Q: How can a binder cover a site where acidic and basic side chains crowd around bulky tryptophans? The target is a DUF1033 family protein from Granulicatella, and the binder is a nanobody.

Target: MYCVIQTKGVDEPWWMMDDWKEMIVLEEFCSTLEEAKELYKQLVETYTAKYQMKREKHFSCAFWDENECEYCESCEDCLQIYYGVLILTPEGKLYSEGE

Starting binder: QVQLQESGGGLVQPGGSLRLSCAASGFTFSNDNMYWVRQAPEKGLEWVSTIYKKGGGTYYKDSVKGRFTVSRDNAKNTLYLQMNSLKPEDAAQYYCAKRPDYEDGKYYYEDDIAYRGQGTQVTVSS

A: All structures and binding effects here are computed, not measured. Numbering is sequential along each chain, not an antibody scheme. Each step modifies the reference, the best design so far, and is judged against it.

Q: Binder Y52, in CDR2, hydrogen-bonds to target D11 and contacts C75 and L79. Does Y52R compromise recognition?

A: No, predicted recognition improves, making this the reference. R52 keeps the contacts with target C75 and L79, salt-bridges D11 and hydrogen-bonds to the V10 backbone. A long cation probably suits this acidic spot.

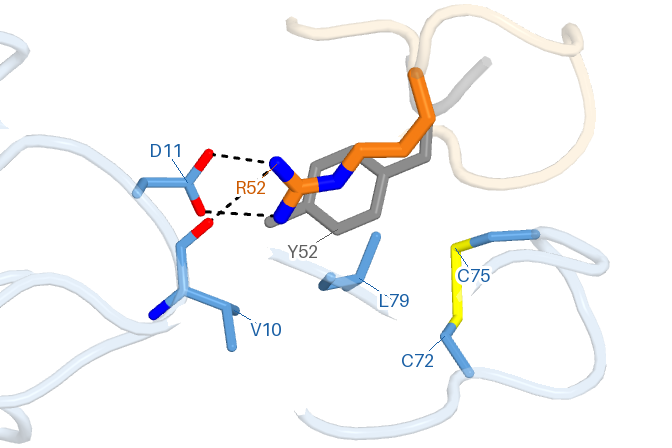
Y52R beside target V10, D11, C75 and L79, with the old side chain gray, the new orange and the target blue. Here and below, any dashes link polar atoms that lie close in one sampled model; the description keeps to bonds found in a majority of the models.

Q: In CDR3, P100 grazes target R55, Y102 contacts E12, R55 and W64, and E110 skims K57 and H58. With P100W, Y102K and E110M, does the binder become less sticky?

A: No, it is modelled as equally sticky, so the reference stays. W100 lies against target R55 and K57, K102 salt-bridges E66, and M110 has no stable partner. Gains may offset losses.

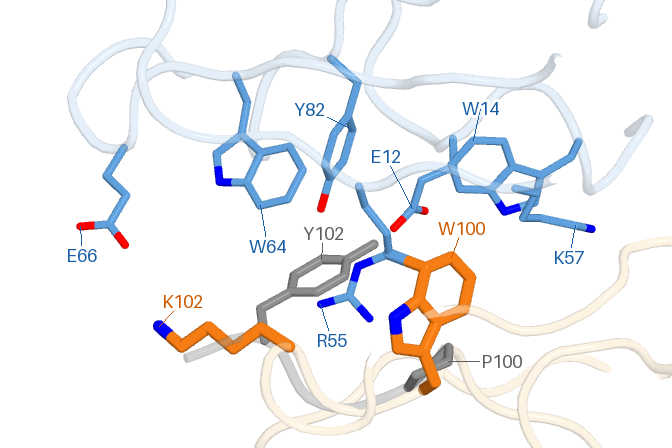
Y102K and P100W near target R55, K57, W64 and E66.

Q: Y107, in CDR3, only brushes target K54. Tell me whether Y107D gains or loses affinity.

A: Neither; predicted affinity is about unchanged, and the reference stands. D107 also just brushes target K54, perhaps too short to pair with it.

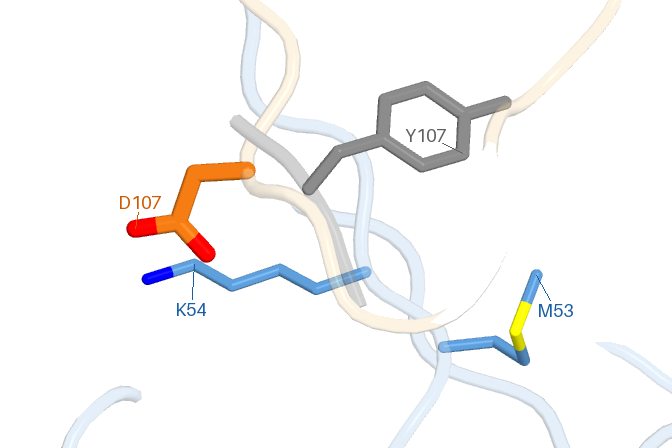
Y107D beside target M53 and K54.

Q: R52 pairs with target D11, while Y107 grazes target K54. Should R52L with Y107G be considered a gain-of-binding variant?

A: No, predicted binding drops sharply, and it is discarded. No reliable pose emerges. Losing the salt bridge is a plausible cause, though glycine could also loosen CDR3.

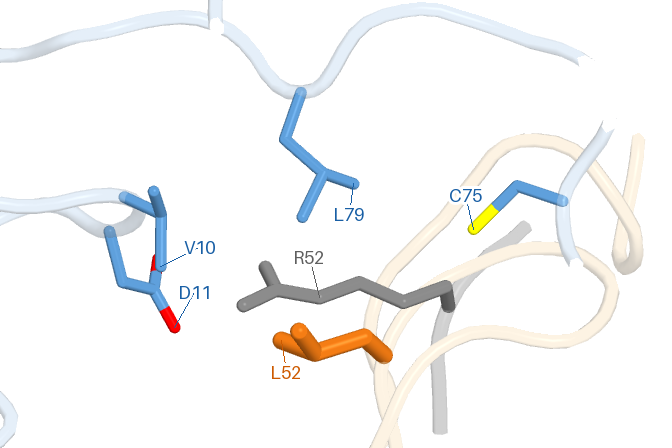
R52L near target V10, D11, C75 and L79.

Q: E110 skims target K57 and H58. Does E110Q compromise recognition?

A: No, predicted recognition is essentially unaffected, so E110 stays. Q110 meets target W14, but other CDR3 contacts with target W15, R55 and K57 lapse, possibly cancelling any benefit.

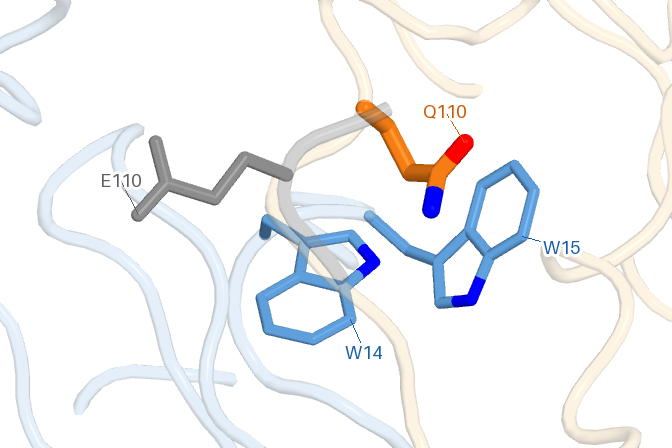
E110Q near target W14 and W15, with the old binder laid onto the new pose.

Q: Y108, in CDR3, lightly touches target K54 and E56. With Y108F, does the binder become less sticky?

A: No, it is computed to be about as sticky, and the reference holds. F108 remains peripheral, suggesting the hydroxyl contributes little.

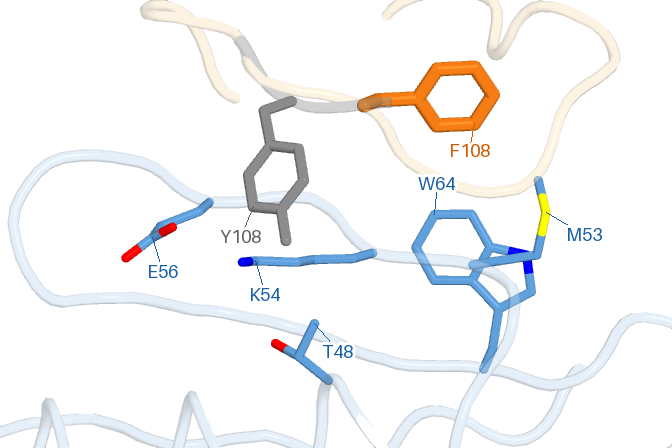
Y108F near target K54 and E56.

Q: T50, in CDR2, grazes target M17, and P100 grazes target R55. Tell me whether T50D with P100E gains or loses affinity.

A: It loses much of its predicted affinity and is dropped. Without a dependable pose, contacts cannot explain why; burying an unpaired carboxylate is one possibility.

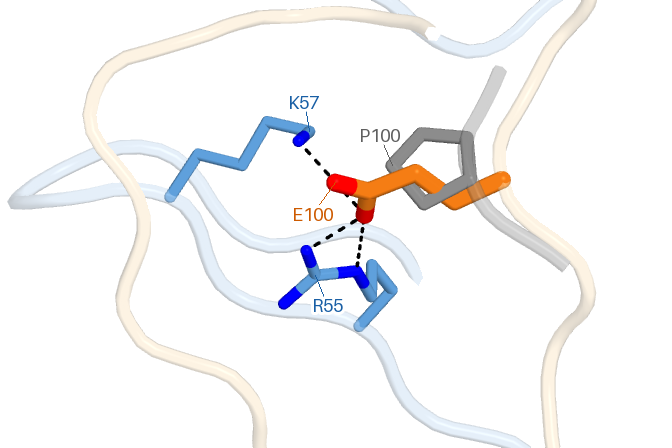
P100E beside target R55 and K57.

Q: In CDR3, E110 skims target K57 and H58, I113 rests on W14 and K57, and A114 on W15. Should E110Y, I113L and A114E together count as a gain of binding?

A: No, the variant loses predicted binding and is set aside. Y110 reaches target L94, but L113 only brushes W15, E114 lacks a steady partner, and binder Y35 loses its hydrogen bond to target W15. Poorer tryptophan coverage may be responsible.

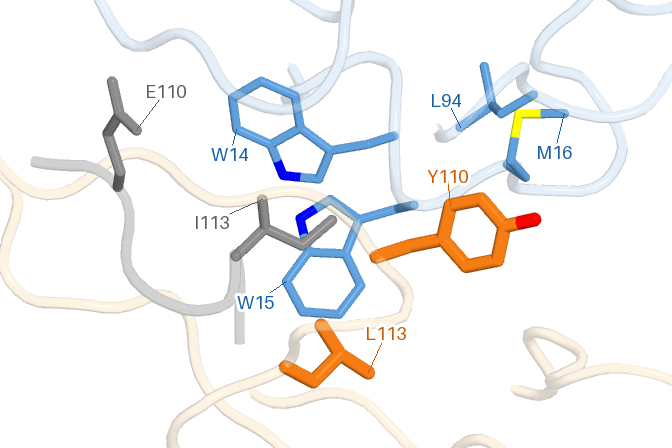
E110Y and I113L near target W14, W15 and L94, with the old binder laid onto the new pose.

Q: Binder K54, in CDR2, hydrogen-bonds to the target's E76 backbone and contacts D77. In CDR3, R99 grazes target E12 and W15, while K106 has no steady partner. Do K54H, R99S and K106R compromise recognition?

A: Yes, predicted recognition is severely compromised, so the reference stays. The pose is uncertain. Removing positive charge near target acids may hurt, but this step isolates no replacement.

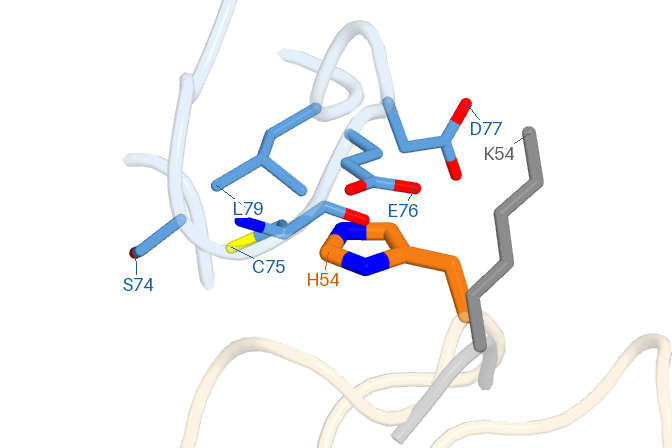
K54H near target E76 and D77, with the variant laid onto the earlier pose.

Q: In CDR2, K53 salt-bridges target D77 and G57 skims S74 and C75; binder R99 grazes target E12 and W15. With K53R, G57A and R99Y, does the binder become less sticky?

A: Yes, far less sticky by prediction, and none is kept. Crowding is conceivable, but there is no trustworthy structure to show it.

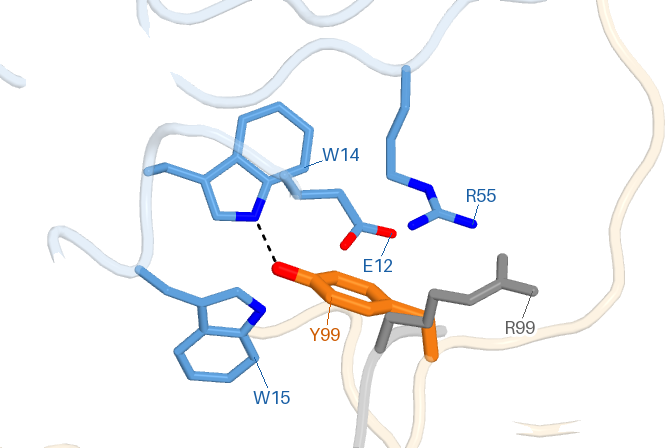
R99Y among target E12, W14, W15 and R55.

Q: In CDR3, K98 brushes target W15, A114 rests on it, and D112 makes a backbone hydrogen bond with target R55. Tell me whether combining K98L, D112Q and A114W gains or loses affinity.

A: Predicted affinity falls steeply, leaving the reference in place. No convincing pose results. Tryptophan may overfill alanine's space, though either other replacement could contribute.

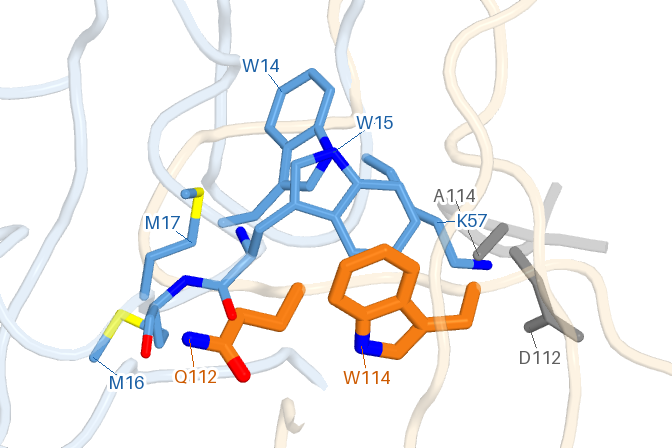
D112Q and A114W near target W14, W15 and K57, with the variant laid onto the earlier pose.

Q: R99 only grazes target E12 and W15, E110 skims target K57 and H58, and K106 is unengaged. Should R99E, K106R and E110Y be considered a gain-of-binding combination?

A: Yes, it gains predicted binding and becomes the reference. E99 hydrogen-bonds to target W14 and W15 and contacts R55, despite nearby E12. Y110 lies against target K57, and R106 brushes target K54. An acid may suit this tryptophan-rich, basic patch, but the credit cannot be divided here.

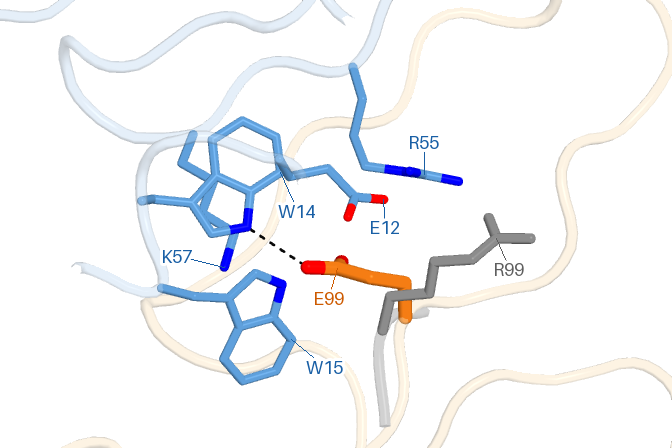
R99E among target E12, W14, W15, R55 and K57.

Q: Binder K54 still engages target D77 and the E76 backbone. Does K54H alone compromise recognition?

A: Yes, severely in the prediction, so lysine stays. No pose is reliable. Shorter, mostly neutral histidine probably cannot reproduce lysine's reach and charge, which could also explain the earlier loss involving K54H.

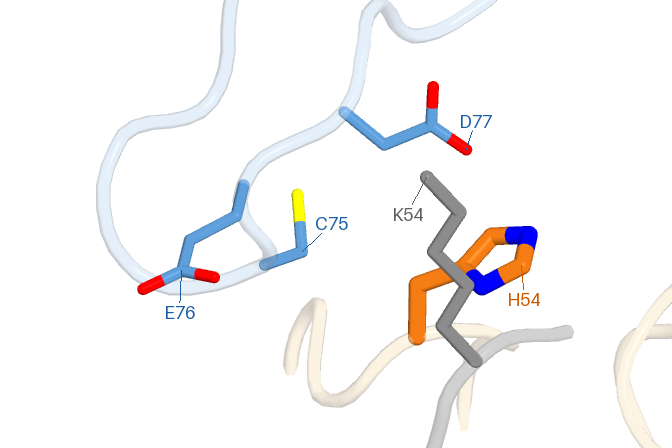
K54H beside target C75, E76 and D77.

Q: P100 now makes a backbone hydrogen bond with target R55, and Y107 leans on target K54. With P100Y and Y107E, does the binder become less sticky?

A: No, it is predicted to be stickier and becomes the reference. Y100 keeps that bond and contacts target K57, E107 salt-bridges target K54, and E99 gains a bridge to target R55. Packing and charge pairing may both help.

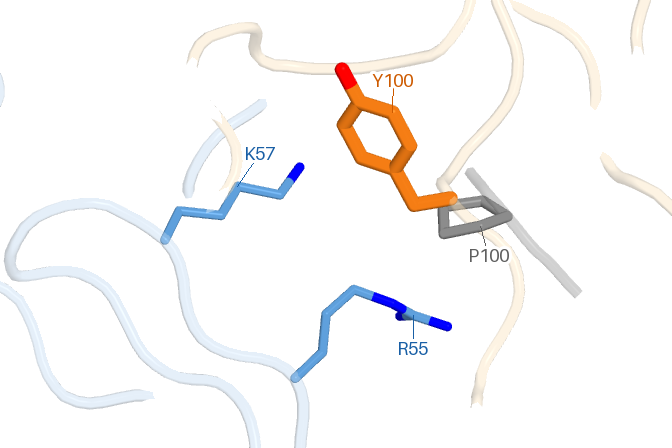
P100Y beside target R55 and K57.

Q: Y35, in CDR1, and A114 rest on target W15, while Y100 engages target R55 and K57. Tell me whether combining Y35I, Y100W and A114F gains or loses affinity.

A: It loses predicted affinity heavily and is rejected, with no credible pose. W100 is tolerated in an earlier combination, so suspicion falls, without proof, on the replacements around target W15.

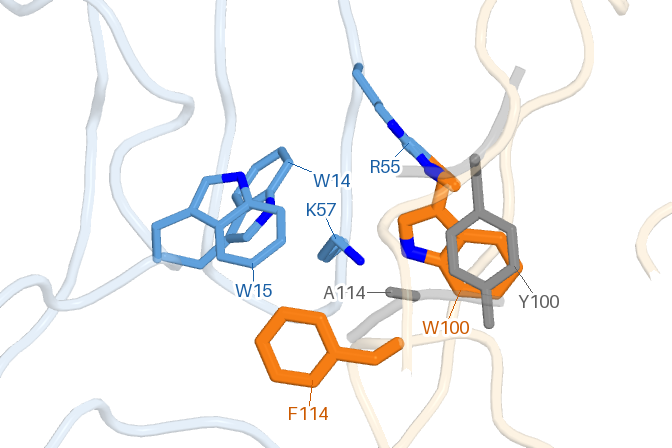
Y100W and A114F near target W14, W15, R55 and K57.

Q: E99 hydrogen-bonds to target W14 and salt-bridges R55 and K57. Should E99R be considered a gain-of-binding variant?

A: No, it loses predicted binding, so E99 stays. R99 touches target E12 but puts positive charge beside R55, and binder Y110 and I113 lose interactions with target K57. Pairing with the bases apparently matters more than avoiding the acid.

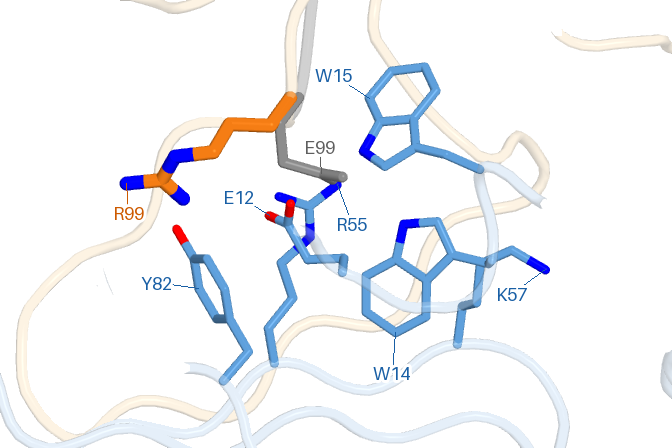
E99R among target E12, W14, R55 and K57.

Q: Which design is best overall?

A: The one carrying Y52R, R99E, P100Y, K106R, Y107E and E110Y, predicted to bind far better than the start, with a confidently modelled interface.

Final binder: QVQLQESGGGLVQPGGSLRLSCAASGFTFSNDNMYWVRQAPEKGLEWVSTIRKKGGGTYYKDSVKGRFTVSRDNAKNTLYLQMNSLKPEDAAQYYCAKEYDYEDGREYYYDDIAYRGQGTQVTVSS

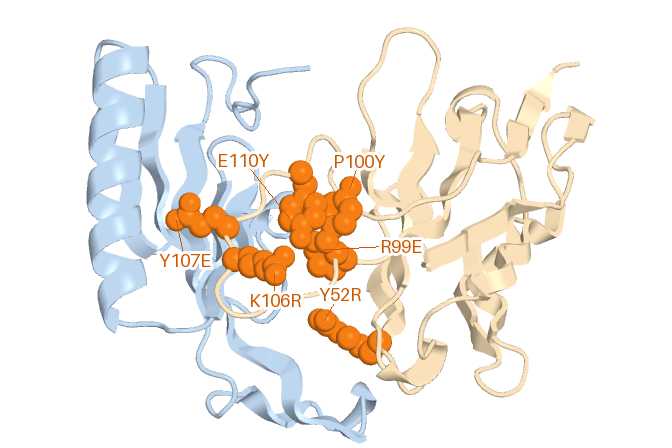
The final complex, with the target pale blue, the binder pale orange and changed side chains as orange spheres.

Q: What does this target want from a binder?

A: The predictions favor matching charge patch by patch. In CDR2, they favor long cations: R52 at target D11, and K54 at target E76 and D77. In CDR3, they favor an acid, E99, facing target R55 and K57. E107 opposite target K54, and aromatic Y100 and Y110 against target K57, also fit, though their support comes from combined replacements.

Binder Y35, I113 and small A114 provide nonpolar cover for target W15, while framework W47 and K61 meet target M17 and D18. The predictions disfavor histidine at binder position 54 and a return to arginine at 99. Less certainly, they warn against leucine at 52 and bulk or charge at 114.